Side-chain changes in an antibody Fv against a Bdellovibrio BON domain protein

The binder, an antibody Fv, covered a helical face of a BON domain-containing protein from Bdellovibrio, along with adjoining loops and the C-terminal tail. All structures and effects described here came from calculation, and none was measured in an experiment.

Target sequence: MIKRLIIIFSLTLSSVGFAKTAEDQGRNARDTELTRSIREQIVADQNLSMRAKNITIISKNGLVTLKGAVATNQEQSRVEEIAKKSSGTKSVVNQTEVSTNY

Starting Fv: VH: EVQLVESGPALVKPTQTLTLTCSFSGFSLSLSETIDSWIRQPPGKALEWLALIMEIDGLYYITYSSSLKTRLTISKDTSKSQVVLTMTNMDPVDTATYYCARIYYDPGEHVYPLQLWGRGTLVTVSS VL: QPVLTQPPSASGTPGQRVTISCSGSSSDVDVDIDSWYQQVPGTAPKLLIYGKNKRPSGVPDRFSGSKSATSASLAISGLQSEDEADYYCAALDEGLGNKVVFGGGTKLTVL

A model of the two together, with the target as the first chain:
Amino acid sequence: MIKRLIIIFSLTLSSVGFAKTAEDQGRNARDTELTRSIREQIVADQNLSMRAKNITIISKNGLVTLKGAVATNQEQSRVEEIAKKSSGTKSVVNQTEVSTNY
Amino acid sequence: EVQLVESGPALVKPTQTLTLTCSFSGFSLSLSETIDSWIRQPPGKALEWLALIMEIDGLYYITYSSSLKTRLTISKDTSKSQVVLTMTNMDPVDTATYYCARIYYDPGEHVYPLQLWGRGTLVTVSS
Amino acid sequence: QPVLTQPPSASGTPGQRVTISCSGSSSDVDVDIDSWYQQVPGTAPKLLIYGKNKRPSGVPDRFSGSKSATSASLAISGLQSEDEADYYCAALDEGLGNKVVFGGGTKLTVL
């Protein structure tokens, strides 16, 4: 819970005041299946870090929003690509952050 | 408060398969926070990580110690609040205390610490 | 494949400051040492420090950590007799298949 609230309010890196909350996830079968399909592909990707596998994926009427930390720019591009290529995606808002812990 | 309890046989004969169960009680789950691990410690020796299982949105991601991968299977049953480790072809060198632990991701530090540990269960491998 | 190297032992007298080092293998560039565990003999390990210098609730502020890209240090100030324990560093190796690695442990003796 706290982790998701922090992610929602950590929108300062890319744009001010336009990010949607986790409550924007669509509850219908189409939105739920889109989120699940993207998660399944991310989990299956052998080159993605634990952080990338744990990003927040929000789907509403074909709009996919990605939030959270990834380890590299390559991961950031990869999770966006997975979302864009998923059946039912109309657009992607990538709000992930590249972060290192050194 | 979440509690973890390891259970399984105290004595196993060489070549047998060990099955250990980690039972969780008192926890409130978020799918993004359900990462569980097994660690062992031979008497007087260092901690050795064995496996982890991450549950995200009903999917499982699993990793194993490279040296023990062919002998280990980890699974999770959220309906029973249990994580199970199976280790095949036990040998006296596998005598150790086996721990389960829960990882909670820290989004501020971007790390995966072993936040909660069970008490451990000693498994002796002997004829 | 990373190895986390710790000194096998450390010692100090009550009131002193003691440090315990942990260093990653030179063959792995991106080992992020991310946690320290205390194990009092006969008990389970417990989380002591995570990230750079975060402490779980209940861990006194005389325990502190620092780290760089391939190494980390645990510091104990105001050493007390109950600090006599084994200490382990750990890392998640996100670059090599998301595997956890422990250091070999350091036995701290309080003289």
């Amino acid at each position: 819970m706290i982790k998701r609230l922090i992610i929602i309010f950590s929108l300062t890196l890319s744009s001010v005041g336009f990010a949607k909350t986790a409550e924007d996830q669509g509850r219908n079968a189409r939105d739920t299946e889109l989120t699940r399909s993207i998660r399944e592909q991310i989990v299956a990707d052998q080159n993605l870090s634990m952080r990338a596998k744990n990003i927040t994926i929000i789907s509403k009427n074909g709009l996919v929003t990605l939030k959270g930390a990834v380890a590299t720019n390559q991961e950031q591009s990869r999770v966006e690509e997975i979302a864009k290529k998923s059946s039912g995606t109309k657009s992607v808002v990538n709000q992930t952050e590249v972060s290192t812990n050194y | 408060e979440v509690q973890l309890v390891e259970s399984g046989p105290a004595l196993v004969k060489p070549t047998q398969t060990l099955t250990l169960t980690c039972s969780f009680s008192g926890f409130s789950l978020s799918l993004s926070e359900t990462i569980d691990s097994w660690i062992r410690q031979p008497p007087g020796k260092a901690l050795e990580w064995l496996a982890l299982i991450m549950e995200i949105d009903g999917l499982y991601y699993i990793t194993y110690s490279s040296s023990l991968k062919t002998r280990l299977t980890i699974s999770k049953d959220t309906s029973k609040s249990q994580v199970v480790l199976t280790m095949t072809n036990m040998d006296p060198v596998d005598t150790a205390t086996y721990y389960c632990a829960r990882i909670y991701y820290d989004p501020g530090e971007h790390v995966y610490p072993l936040q909660l540990w069970g008490r451990g269960t000693l498994v002796t491998v002997s004829s | 494949q990373p190895v986390l190297t710790q000194p096998p032992s450390a010692s100090g007298t009550p009131g002193q400051r003691v440090t315990i080092s942990c260093s990653g293998s030179s063959s792995d560039v991106d080992v992020d040492i991310d946690s320290w565990y205390q194990q009092v003999p006969g008990t389970a390990p417990k989380l002591l420090i995570y990230g750079k210098n975060k402490r779980p609730s209940g861990v006194p502020d005389r325990f502190s950590g620092s780290k760089s890209a391939t190494s980390a240090s645990l510091a104990i100030s105001g050493l007390q007799s109950e600090d006599e324990a084994d200490y382990y560093c750990a890392a998640l190796d996100e670059g090599l298949g998301n595997k956890v690695v422990f250091g070999g442990g350091t036995k701290l003796t309080v003289l």

Binder residues carry the prefix VH or VL and are numbered sequentially along each chain; residues without a prefix belong to the target. At the start, M50 lay among VH I35, L52, M54, Y61 and Y112 and VL L92 and N98. CDR-H2 reached across to R39, CDR-H3 and CDR-L3 flanked R51, and CDR-L1 met the tail at N101. Each candidate was built on, and compared with, the best design up to that point, called the reference.

1. VH E33G with VL N98K made predicted binding weaker. VL N98, in CDR-L3, had hydrogen-bonded to the backbone of L48 and M50 while lying against S49 and M50; VH E33 had no stable contact. The candidate could not be placed reliably, so its contacts were unknown. A long lysine would plausibly struggle to reproduce the short amide's bonds, though the glycine could also have loosened CDR-H1.

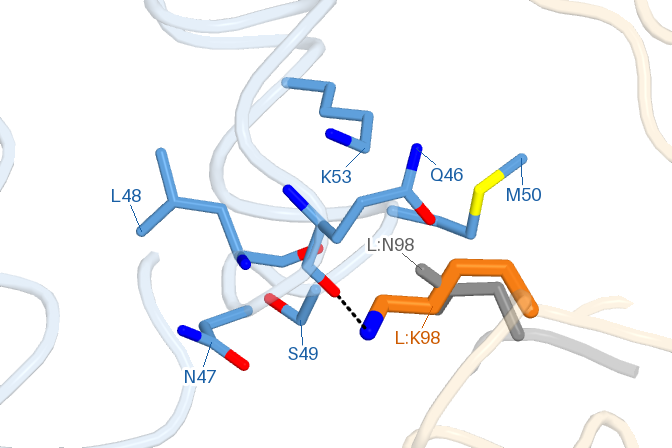
VL N98K near target L48, S49 and M50, with the old side chain in gray, the new one in orange and target residues in blue. In every panel, a dashed line is a polar contact in that particular model; the discussion ignores those that don't recur across predictions.

2. In the variant with VH S32P, VL L92Y and VL N98D, the modelled bond with the target was weaker than in the reference. Both VL residues had rested on M50, whereas VH S32 only grazed R4. No dependable pose emerged. Aspartate keeps asparagine's shape but cannot donate a hydrogen bond, and tyrosine may have crowded the methionine.

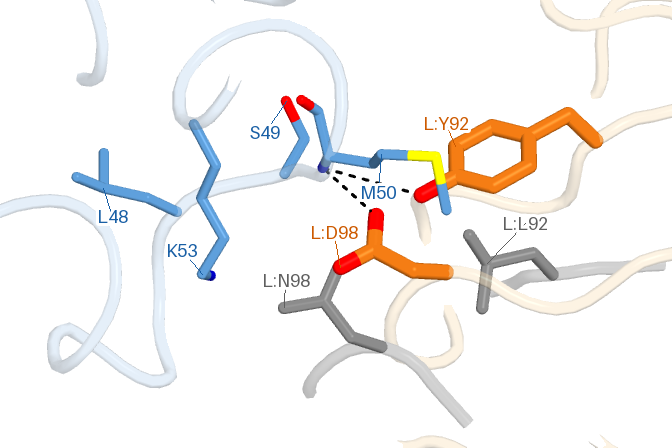
VL N98D and VL L92Y beside target L48, S49 and M50.

3. The predicted affinity conferred by VH E33L and VH H110K far exceeded that of the reference. In CDR-H3, the histidine had lain against S99 and made a backbone hydrogen bond to N101; the lysine lay along both A69 and S99. The leucine just brushed N54, the pose shifted, and VL E94 gained a hydrogen bond to the M50 backbone. Lysine's reach may have helped, but the effects of the two changes could not be separated. Both were carried forward.

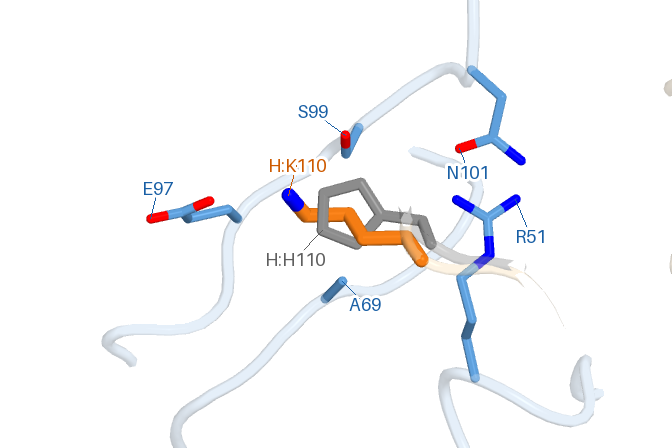
VH H110K among target A69, E97, S99 and N101.

4. VH S32G, L33Q and I56V made computed binding much weaker. In CDR-H2, VH I56 had spanned R39 and N54, but valine, a carbon shorter, reached only R39. The glycine, like the serine, had no steady partner. The pose moved, and new packing of the glutamine on N54 and of VH D57 on R39 evidently did not compensate.

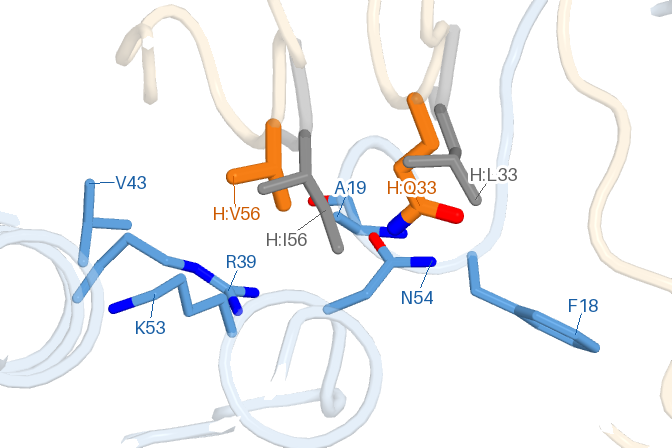
VH I56V and VH L33Q near target R39, V43 and N54, with the old binder laid onto the new pose.

5. With VH L31N, VL D32P and VL N98P, the predicted bond was far weaker than in the reference. VL D32 had hydrogen-bonded to N101 and VL N98 to the backbone around M50, while VH L31 had no lasting contact. The pose was too uncertain to read. Proline has no polar side chain for either role and may also have distorted the loops.

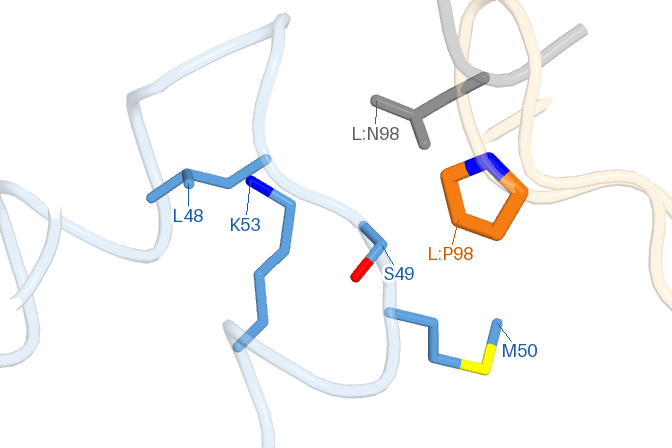
VL N98P next to target L48, S49 and M50.

6. The expected affinity with VH D57E and VL D32A exceeded that of the reference. Glutamate kept the salt bridge to R39 and also packed against that arginine, probably thanks to its extra methylene. Alanine gave up the hydrogen bond to N101 but stayed against it, and VL E94 lost its packing on R51. Those losses were tolerated in this combination, which became the reference.

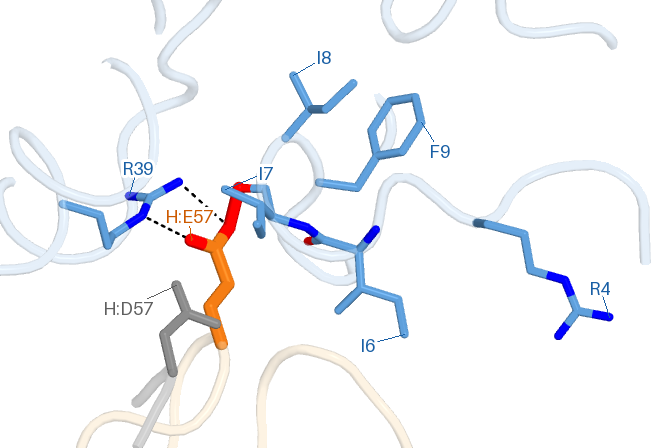
VH D57E with target R39 and the stretch from I6 to F9.

7. VH S32A and I56V made predicted binding much weaker. Alanine lost the serine's faint touch on I6, valine again held R39 without reaching N54, and the pose shifted. The shortened side chain at VH 56 seemed the likelier cause, since it gave up the more substantial contact.

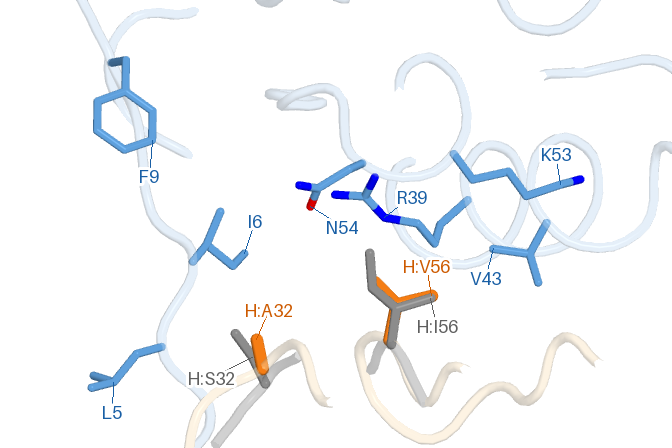
VH I56V and VH S32A with target I6, R39 and N54.

8. In the variant with VH M54W, VH Y61E and VL E94G, the computed bond was far weaker than in the reference. Both VH residues had packed on M50 and K53, and VL E94 had formed a salt bridge with R51 and contacted S49 and N101. No trustworthy pose was found. Adding bulk and charge beside the methionine could have spoiled its pocket, and glycine could not pair with R51.

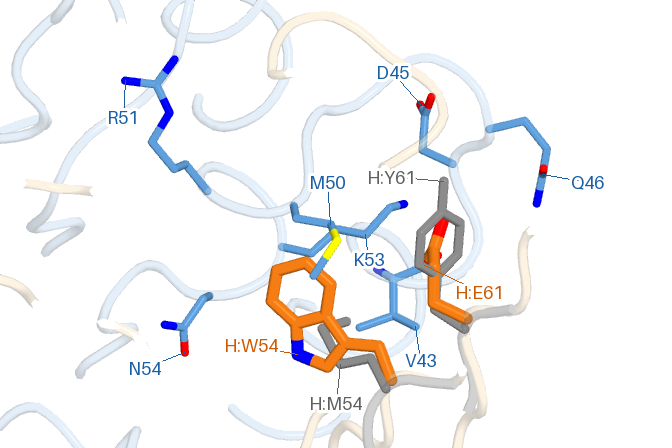
VH Y61E and VH M54W near target M50, K53 and N54, with the variant laid onto the earlier pose.

9. The modelled affinity conferred by VH E57D, L59S and Y105N trailed far behind that of the reference. Aspartate kept the R39 salt bridge without the packing. Serine touched only V43, where leucine had also covered R39 and E40, and asparagine lost the tyrosine's contact with R51. The pose shifted, and VH Y112 lost its hydrogen bond to the R51 backbone. Smaller side chains apparently left both arginines less well covered.

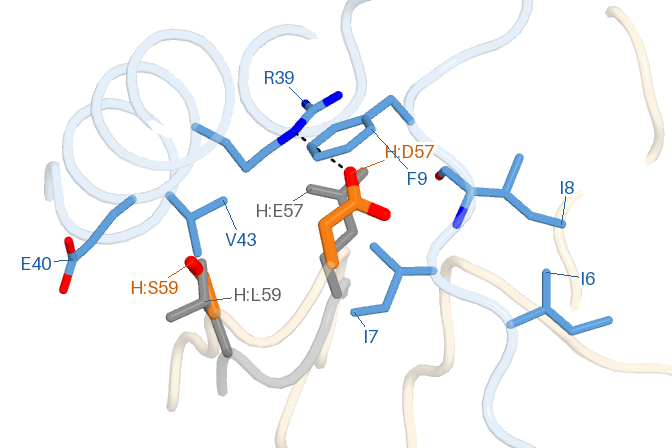
VH E57D and VH L59S facing target R39, E40 and V43.

10. VH L52N and Y105W made expected binding much weaker. The leucine had lightly touched M50 and the tyrosine had rested on R51. The candidate's position on the target was unresolved. Either a polar group at the edge of the methionine pocket or an oversized ring beside the arginine might have been responsible.

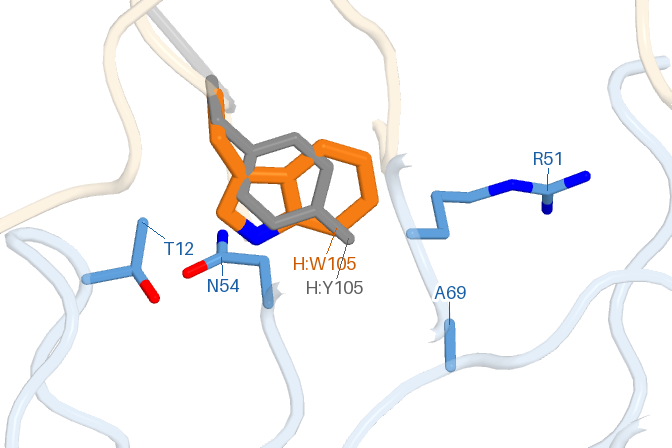
VH Y105W near target R51 and N54, with the variant laid onto the earlier pose.

11. With VH P107N, VL V29G and VL A32P, the predicted bond was weaker than in the reference. The first two positions had no steady contact before or after. The new proline kept N101 and added Y102, and VH L33 settled on N54, but VH Y105 came off R51. Altered loop conformations may have cost more than the new packing returned.

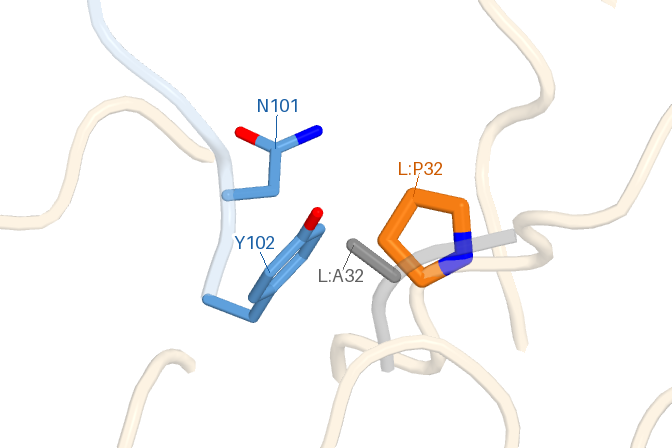
VL A32P beside target N101 and Y102.

12. The computed affinity with VH L59H, VL I33N and VL N98Y fell far short of the reference. VH L59 had covered R39, E40 and V43, while VL I33 had no regular target partner. No reliable pose was obtained. Histidine was a more polar cover for the helix, and tyrosine probably could not make the close backbone bonds of VL N98.

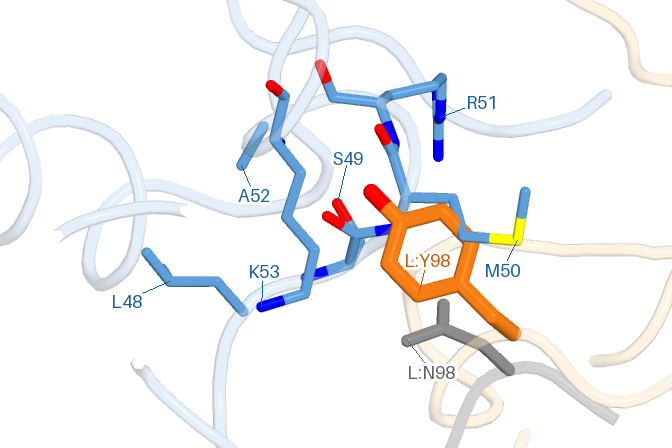
VL N98Y near target L48, S49 and M50, with the variant laid onto the earlier pose.

13. VH L33I and I56V made predicted binding weaker. The new isoleucine packed on N54, which leucine had only skimmed, while valine kept R39 and exchanged N54 for V43. Every candidate with this valine had now lost ground, suggesting that contact with N54 from VH 33 did not substitute for isoleucine at VH 56.

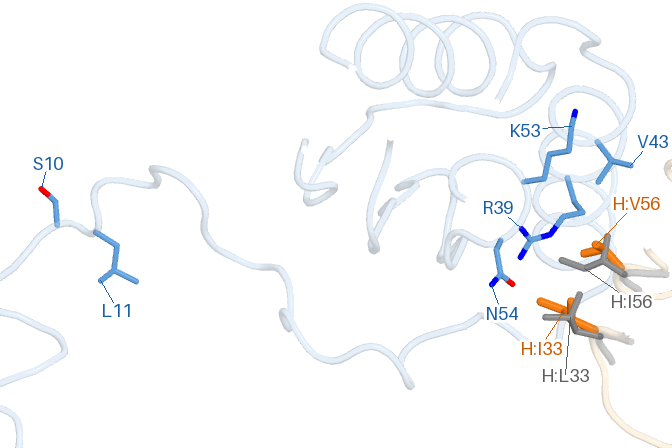
VH I56V and VH L33I around target R39, V43 and N54.

14. In the VH L29N and Y112R variant, the modelled bond was far weaker than in the reference. VH Y112 had packed on M50 and R51 and hydrogen-bonded to the backbone of both; VH L29 had no stable target contact. The complex could not be modelled with confidence. Arginine would remove the ring and bring positive charge near R51, although losing the leucine might also have unsettled CDR-H1.

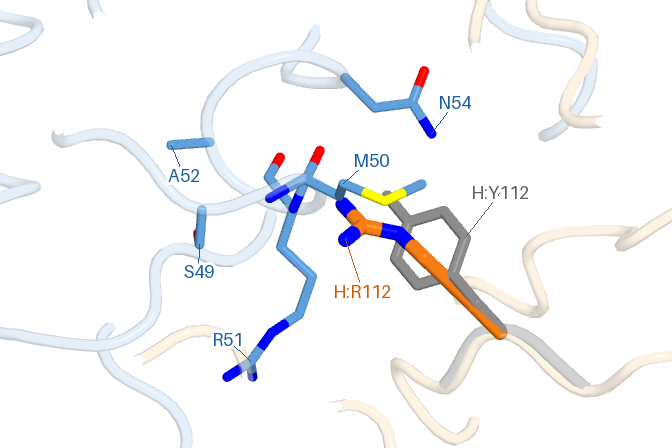
VH Y112R near target M50 and R51, with the variant laid onto the earlier pose.

15. The predicted affinity conferred by VH L59F, VH Y60E and VL G95L exceeded that of the reference. Phenylalanine kept R39, E40 and V43 and extended to R36, as a broad ring lying along a helix could. VH 60 only grazed V43 before and after, the new VL leucine brushed A71 and T72, and VL E94 regained its packing on R51. The ring was the most visible gain, though it was not tested alone. All three changes were carried forward.

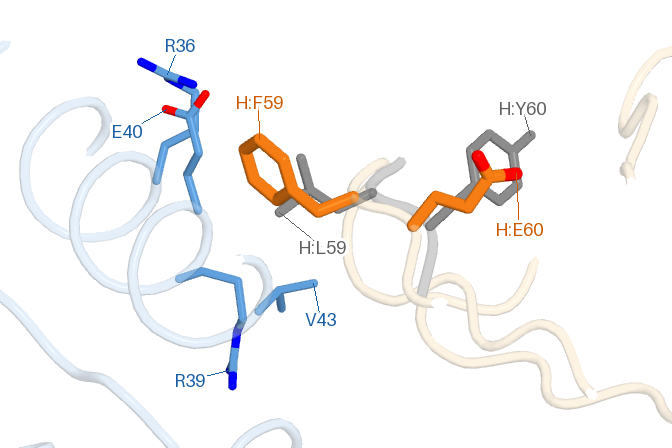
VH L59F and VH Y60E with target R36, R39, E40 and V43.

16. VH S32P and P107R left computed binding about the same. VH 32 stayed clear of the target, the arginine made only glancing contact with N54, and VH Y105 lost its packing on R51. That loss evidently need not be costly in every setting. The reference was retained.

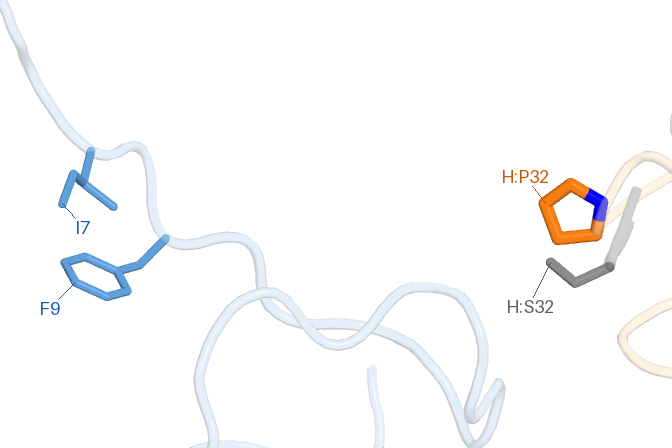
VH S32P near target I7 and F9.

17. With VH F59H and VL N98W, the expected bond was far weaker than in the reference. The changes replaced the nonpolar ring covering R36 to V43 and the small amide bonded to the L48 and M50 backbone. No credible pose resulted. Tryptophan was probably too large for the asparagine's place, and histidine's share of the loss remained unknown.

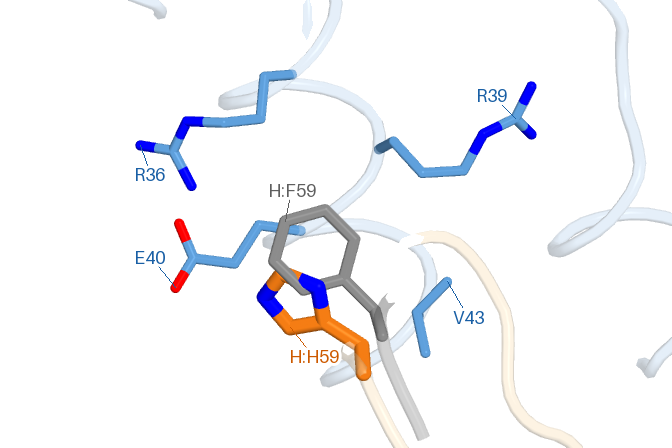
VH F59H against target R36, R39, E40 and V43, with the variant laid onto the earlier pose.

18. The predicted affinity with VH I56R and VL L92F trailed far behind that of the reference. Arginine packed on R39 and hydrogen-bonded to N54, but put its positive charge close to that of R39. Phenylalanine stayed on M50, as leucine had, and VH L33 gained packing on N54. However, VH L52 lost M50, VH Y105 lost R51, and VH Y112 lost its bond to the M50 backbone. Charge repulsion and crowding around the methionine were both plausible causes.

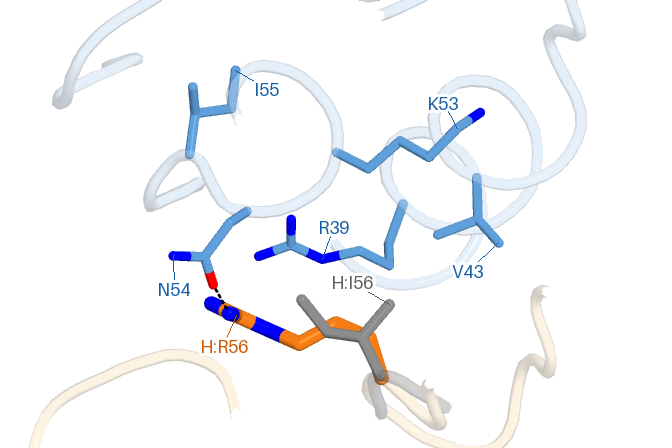
VH I56R between target R39 and N54.

The best design was candidate 15, predicted to bind far more strongly than the starting Fv. It carried VH E33L, D57E, L59F, Y60E and H110K, with VL D32A and G95L. Its interface was modelled with confidence and included a salt bridge between VH K110 and E97.

Final Fv: VH: EVQLVESGPALVKPTQTLTLTCSFSGFSLSLSLTIDSWIRQPPGKALEWLALIMEIEGFEYITYSSSLKTRLTISKDTSKSQVVLTMTNMDPVDTATYYCARIYYDPGEKVYPLQLWGRGTLVTVSS VL: QPVLTQPPSASGTPGQRVTISCSGSSSDVDVAIDSWYQQVPGTAPKLLIYGKNKRPSGVPDRFSGSKSATSASLAISGLQSEDEADYYCAALDELLGNKVVFGGGTKLTVL

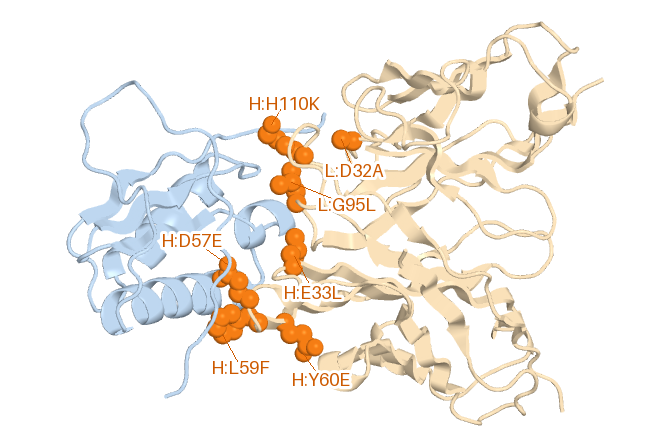
The whole final complex, with the target in pale blue, the binder in pale orange and side chains that differ from the start as orange spheres.

The predictions favored a binder that enclosed M50 with nonpolar side chains, here VH I35, L52, M54 and Y112 and VL L92, and bonded to the neighboring backbone through tyrosine at VH 112 and asparagine at VL 98. Both arginines were best met by an acid together with packing: VL E94 with VH Y105 at R51, and VH E57 with VH I56 and F59 at R39. Toward the tail, the favored design placed a long, basic side chain at VH 110 near E97 and needed no more than alanine at VL 32.

The predictions argued against replacing VL N98, shortening VH I56, putting small or polar residues at VH 59, adding bulk or polarity around M50, and bringing positive charge near R39 or R51. Because every candidate combined changes, these preferences remain inferences about individual positions.